An exposed valine on a target strand, flanked by alanines, prolines and glycines and with aspartates to one side, marks the site addressed here. The target is a ChrR-like cupin domain-containing protein from unclassified Candidatus Rokubacteria, and the binder is a helical miniprotein of 76 residues.

Target sequence: MTDTPPSLFVDVAGRPWQERRPGIHWKVLWEEGDRRAVLMRYAPGAAIPRHRHLGDEQIFVLEGSVTDDTGTCTRGNYARRPPGCVHAVVSPGGALVLAIMTGGTEPVETVARDARHR

Starting binder sequence: MTAYEYFARSRDPDGRIVHRLMDIEGDGGDLTTAPVSDDELRRAMRAIARAPLDPDVRRLFLLYFADILRQRAARR

All structures and binding outcomes here come from a structure prediction model, and none has been measured in an assay.

In the starting design, binder helix 4 places V57, L60 and F61 around that valine, target V90. The binder's N-terminus lies along target P44, G45 and A46, and its helix 2 reaches target P92 and G93. Each trial modifies the baseline, meaning the best design so far. Substitutions, and residues not marked as the target's, belong to the binder.

Trial 1 introduces E25N/L60M. E25 rests against target G93, and L60 sits among target D68, D69, A88, V89 and V90. The variant is far inferior by the score. It has no reliable bound position; a flexible methionine may fill the leucine's place poorly, but either substitution could be responsible.

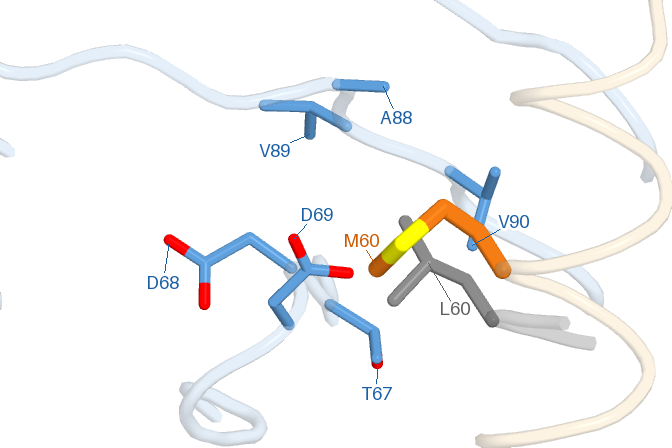
L60M beside target D68, D69, A88 and V90, with the old side chain gray, the new one orange and the target's residues blue. The close-ups each come from a single predicted structure, whose polar contacts are dashed; the discussion ignores those that don't recur across predictions.

Trial 2 tests T33V/R59K. T33 lies in a loop without lasting target contact, while R59 on helix 4 forms a salt bridge with target D69. The predicted effect is strongly positive, and the pair enters the baseline. Neither new residue steadily touches the target. D56 gains a hydrogen bond to target T110, while E25 and G26 leave target G93 and Y64 leaves target T72. The salt bridge appears dispensable, but these contacts do not explain so large a gain.

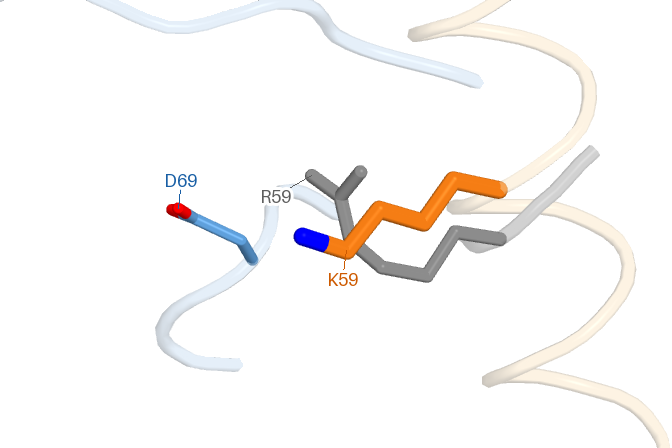
R59K shown with target D69.

In trial 3, D56W/Y64D alters two positions on helix 4. D56 touches target R50 and hydrogen-bonds to target T110; Y64 leans on target T67 and P92. The pair is predicted to diminish binding greatly. Placement of the binder becomes uncertain, perhaps because tryptophan crowds a polar spot or because aspartate cannot replace a ring against proline.

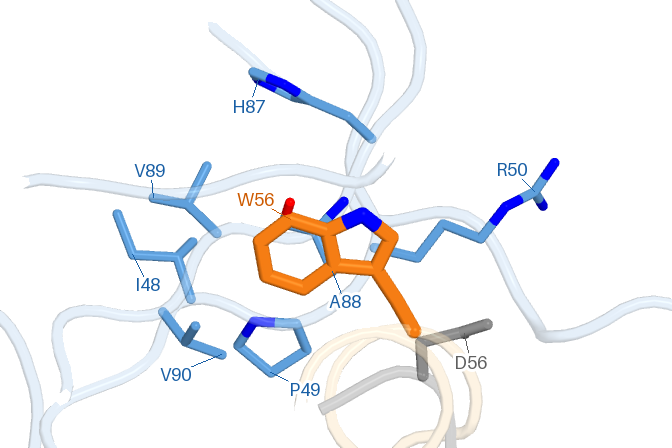
D56W, overlaid on the baseline pose, near target I48, P49, R50 and A88.

Trial 4, L60K/F61I, replaces the leucine on target A88 and V90 and the phenylalanine spanning target G45, V90 and P92. By the score, the result is far inferior. No dependable complex emerges. Partial burial of a charge and loss of the broad aromatic face are both plausible costs.

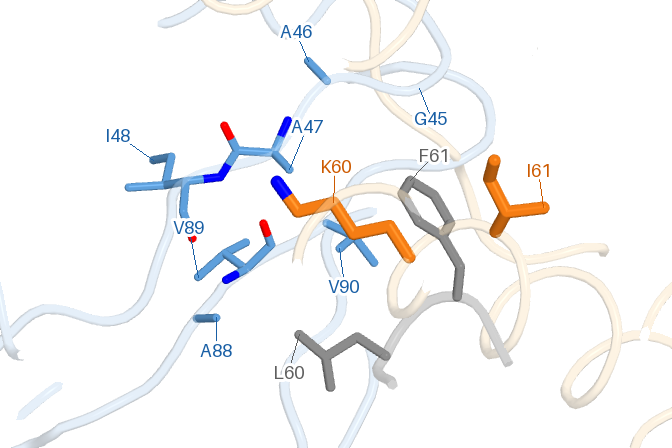
L60K/F61I, overlaid on the baseline pose, with target G45, A47, A88 and V90.

Trial 5 makes L60V/Y64W, where L60 reaches from target D68 and D69 across to target V89 and V90, and Y64 covers target T67 and P92. The predicted effect is strongly negative. V60 loses target V89 and picks up target T67, while W64 keeps the tyrosine's partners. Added contacts from E25 to target G93 and L63 to target D69 do not compensate. Valine may be too short, or tryptophan too bulky.

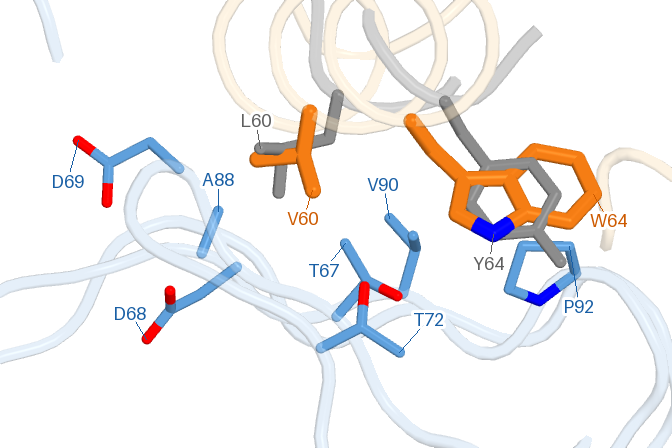
L60V/Y64W against target T67, D69, A88, V90 and P92.

Trial 6 combines M22G/F61R. Both original residues, on helices 2 and 4 respectively, lie against target G45 and P92. This combination is predicted to diminish binding sharply. The model cannot place the variant with confidence, possibly because it strips nonpolar cover from that patch and brings in a charge; glycine may also weaken helix 2.

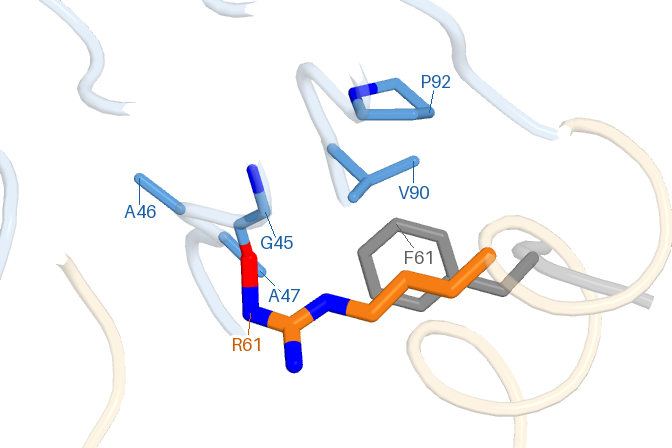
F61R with target G45, V90 and P92.

Trial 7 changes the same methionine alone, as M22F, over target G45 and P92. The design is far inferior by the score. F22 retains those partners and adds target P44, but the hydrogen bond from D56 to target T110 disappears. A rigid ring may nudge the binder enough to disturb another part of the interface.

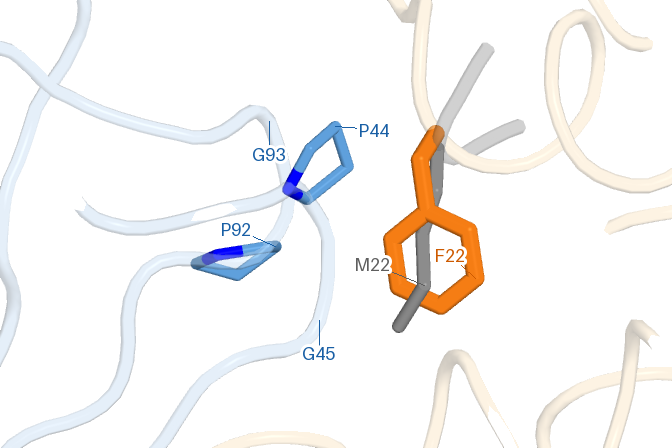
M22F next to target P44, G45, P92 and G93.

In trial 8, the substitutions are Y4M/M22V. Y4, on helix 1, lies against target P44, beside the contact of M22 with target G45. The predicted effect is large and negative. No trustworthy arrangement remains to inspect, though loss of the ring at position 4 or a short, β-branched residue in helix 2 could each contribute.

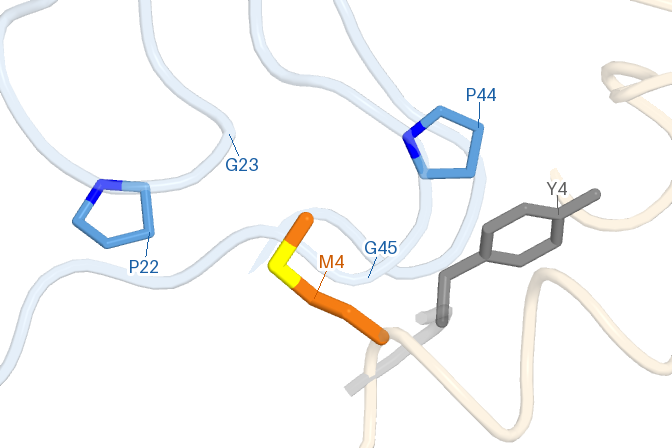
Y4M near target P22, G23, P44 and G45.

Trial 9 applies T2I/F61M. T2, in the N-terminal loop, touches target A46, and F61 covers target G45, V90 and P92. Relative to the baseline, the variant is far inferior by the score. Its docking is uncertain. Both replacements are nonpolar, which suggests that hydrophobicity alone is not enough at one or both positions.

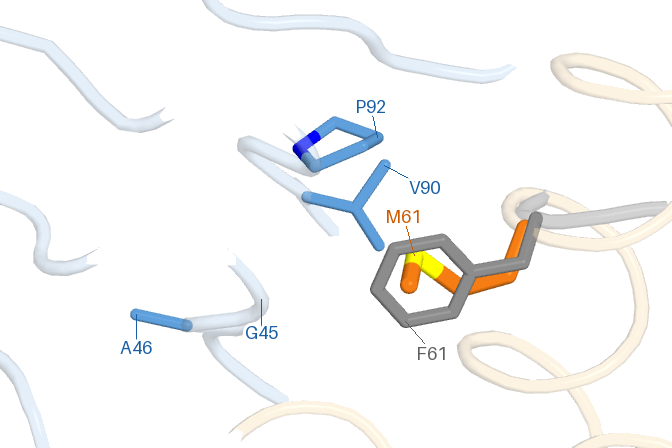
F61M beside target G45, A46, V90 and P92.

Trial 10, V57I/F61Y, adds a carbon to the valine on target A47 and V90 and a hydroxyl to the ring on target G45, V90 and P92. These additions are predicted to diminish binding greatly. I57 keeps the same partners, and Y61 stays on target V90 and P92 while hydrogen-bonding to the backbone of target G45. The contacts offer no clear cause, although the fit may be too close for extra atoms.

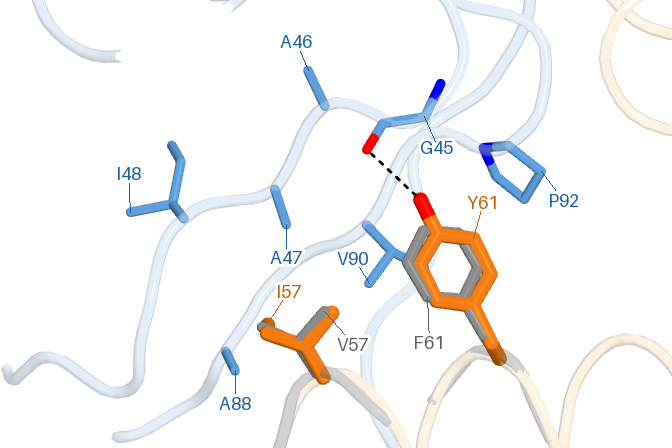
V57I/F61Y with target G45, A47, V90 and P92.

Trial 11 uses Y4F to remove only the hydroxyl from the ring lying on target P44. A strongly negative effect is predicted. The binder no longer settles into a credible position, implying that a polar group matters here even though the tyrosine shows no hydrogen bond to the target.

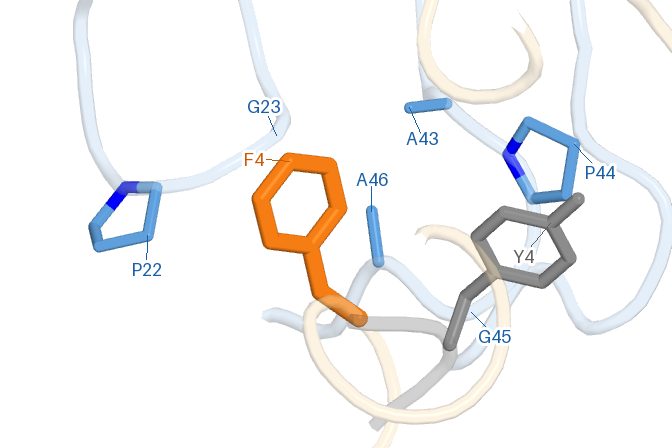
Y4F among target P22, G23, A43 and P44.

Trial 12 introduces E25L/L63R. E25 only grazes target P92 and G93, and L63 on helix 4 has no persistent partner on the target. The variant is superior by the score and becomes the baseline. L25 now rests on target P92 and G93, as M22 gives up that proline. R63 lies against target D69 and hydrogen-bonds to its backbone. Leucine plausibly suits the uncharged loop and arginine the acidic edge, but their contributions cannot be separated.

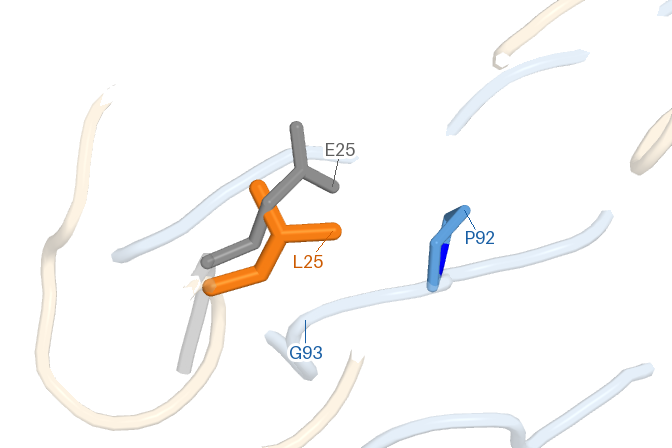
E25L beside target P92 and G93.

Trial 13 tests P55Y/F65M on helix 4, where P55 touches target T110 and F65 makes no steady target contact. The pair is predicted to diminish binding severely. With no reliable complex, the cause is open: proline may define the start of the helix, and F65 may support the binder's own fold.

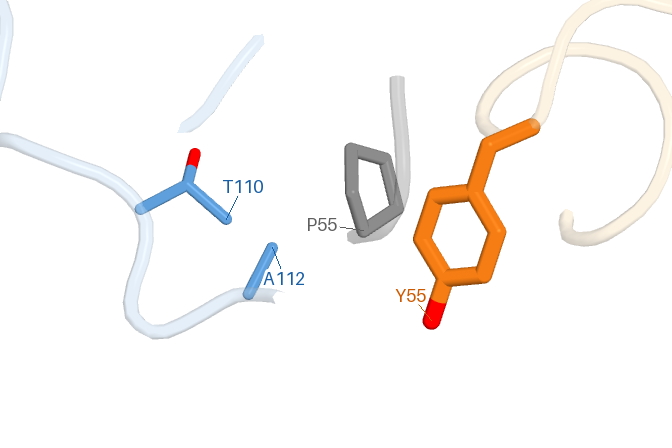
P55Y, overlaid on the baseline pose, with target T110 and A112.

In trial 14, L25Q/F61M replaces the leucine on target P92 and G93 and the phenylalanine on target G45, V90 and P92. The outcome is far inferior by the score. Q25 disengages, M61 misses target G45, and the binder shifts. Y4 moves from target P44 to target P22, G23 and A43, while M22 leaves target G45 and D56 leaves target R50. The replaced side chains may together hold the binder in register.

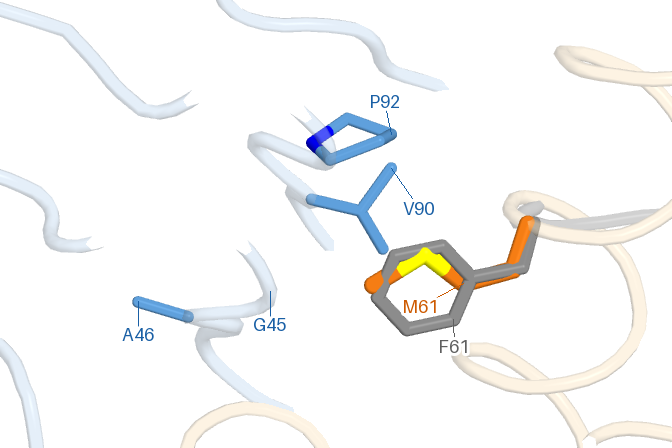
F61M shown against target G45, A46, V90 and P92.

Trial 15 makes P55S/F61E, changing the proline at target T110 and the ring across target G45, V90 and P92. Its predicted effect is strongly negative. S55 scarcely reaches target T110, and E61 retains only target V90. A carboxylate is probably ill suited to this nonpolar surface, though the lost proline may also count.

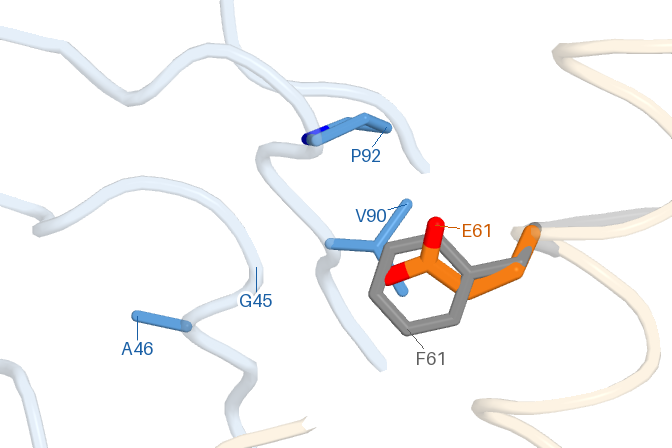
F61E near target G45, A46, V90 and P92.

Trial 16, L25E/F61V, alters two residues that share target P92 as a partner. The substitutions are predicted to diminish binding greatly, and the bound arrangement becomes uncertain. Earlier baselines dock with E25, so suspicion falls mainly on valine, which is probably too short to span the phenylalanine's patch.

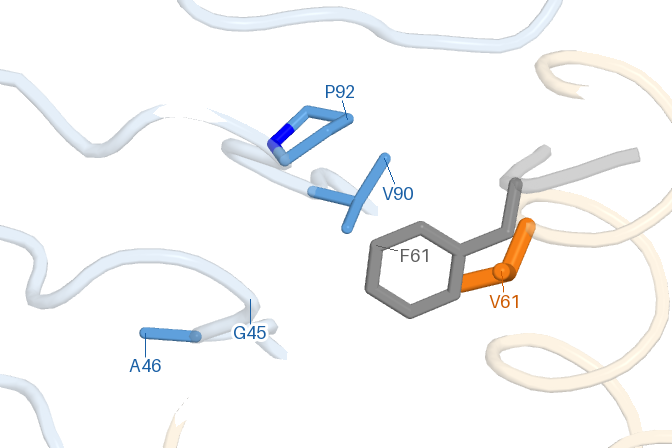
F61V with target G45, A46, V90 and P92.

Trial 17 makes the single substitution Y4H at the contact with target P44. It is predicted to boost binding and is carried into the baseline. H4 lies on the same proline, so the contacts alone do not explain the gain. Given the result for Y4F, a reasonable inference is that this position prefers a ring with polar character.

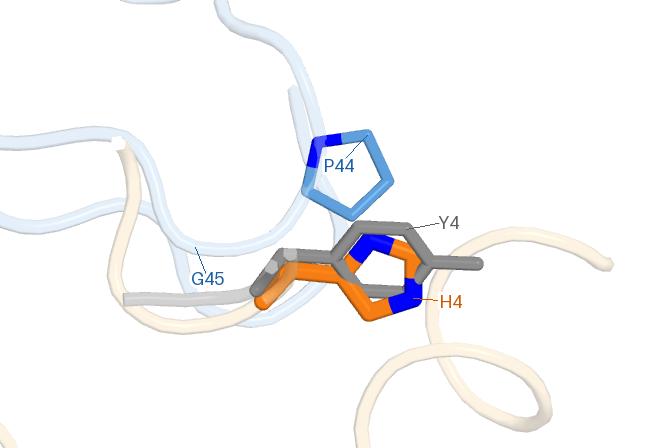
Y4H beside target P44 and G45.

Trial 18 combines L60Y/R63E. L60 lies between target D68 and D69 and the target stretch from A88 to V90, and R63 hydrogen-bonds to the backbone of target D69. By the score, this design is far inferior. Y60 loses target V89, E63 has no lasting target contact, and D56 leaves target R50. Tyrosine may be too large to seat fully, and the target's aspartates may repel glutamate.

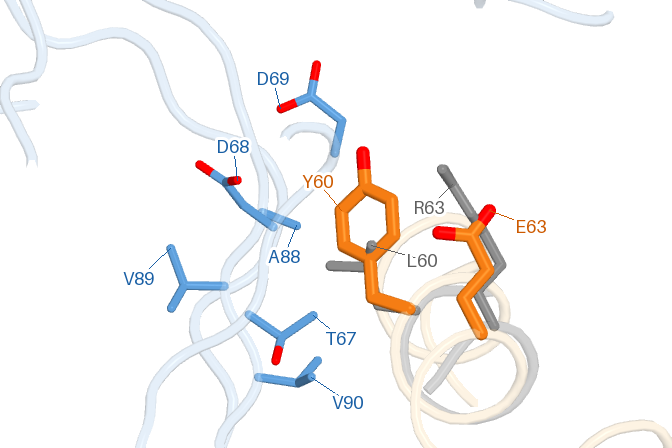
L60Y/R63E with target D68, D69, A88, V89 and V90.

Trial 19 applies D56E/L60Q to the aspartate at target R50 and T110 and the leucine between target D69 and V90. The predicted effect is negative, so the baseline stands. E56 keeps target R50 but loses the hydrogen bond to target T110 and approaches the like charge of target D69. Q60 loses target V89 but hydrogen-bonds to the backbone and side chain of target D69, which also gains a salt bridge from K59. These polar contacts may soften the loss relative to other variants at position 60.

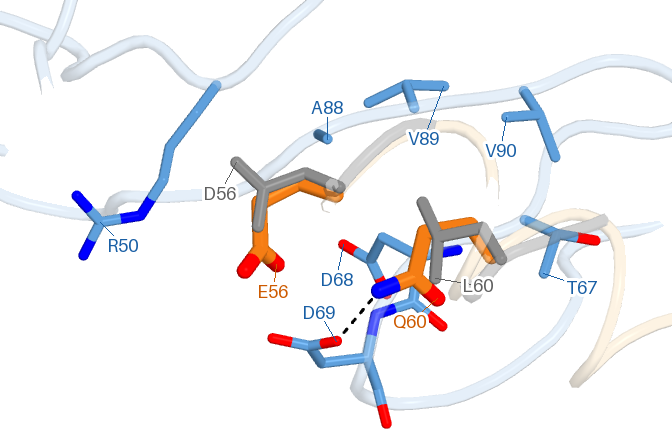
D56E/L60Q near target R50, D69, V89 and V90.

The best design overall is that of trial 17, which carries Y4H/E25L/T33V/R59K/L63R. It is far superior to the starting design by the score, and its interface is predicted with confidence.

Final binder sequence: MTAHEYFARSRDPDGRIVHRLMDILGDGGDLTVAPVSDDELRRAMRAIARAPLDPDVRKLFLRYFADILRQRAARR

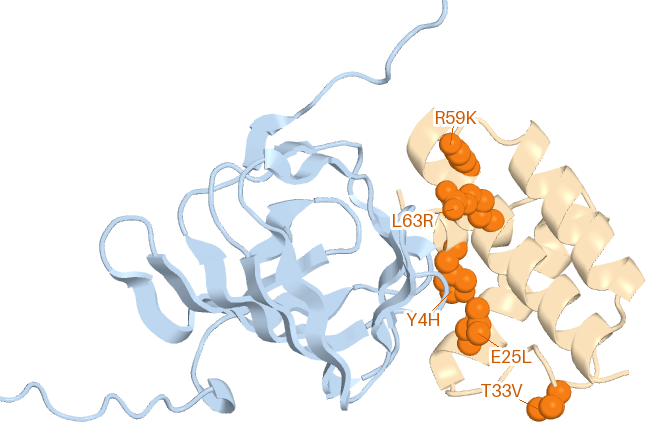
The whole final complex, with the target pale blue, the binder pale orange and the side chains that differ from the start as orange spheres.

For this target, the predictions favor a closely fitted nonpolar center around target V90: valine at binder position 57, leucine at 60 reaching target V89, and phenylalanine at 61 spanning target G45 to P92. Every variant altering these residues is inferior by the score, even with conservative replacements, although each carries two substitutions and none isolates a single position.

Around that center, the predictions favor a polar ring, best of all histidine among those tried, at position 4 on target P44, next to the backbone hydrogen bond from A3 to target G45. They also favor a flexible methionine at 22 and the pairing of leucine at 25, on target P92 and G93, with arginine at 63, on target D69. The best design retains proline at 55, a short aspartate at 56 for target R50 and T110, and tyrosine at 64 on target P92. It needs no salt bridge from position 59.

The changes to avoid, by these predictions, are added charge or altered size in the nonpolar center, acidic side chains brought close to target D69, and wholly nonpolar replacements at position 4. An added contact is a poor guide in itself, since several variants gain packing or hydrogen bonds and are still predicted to bind less well.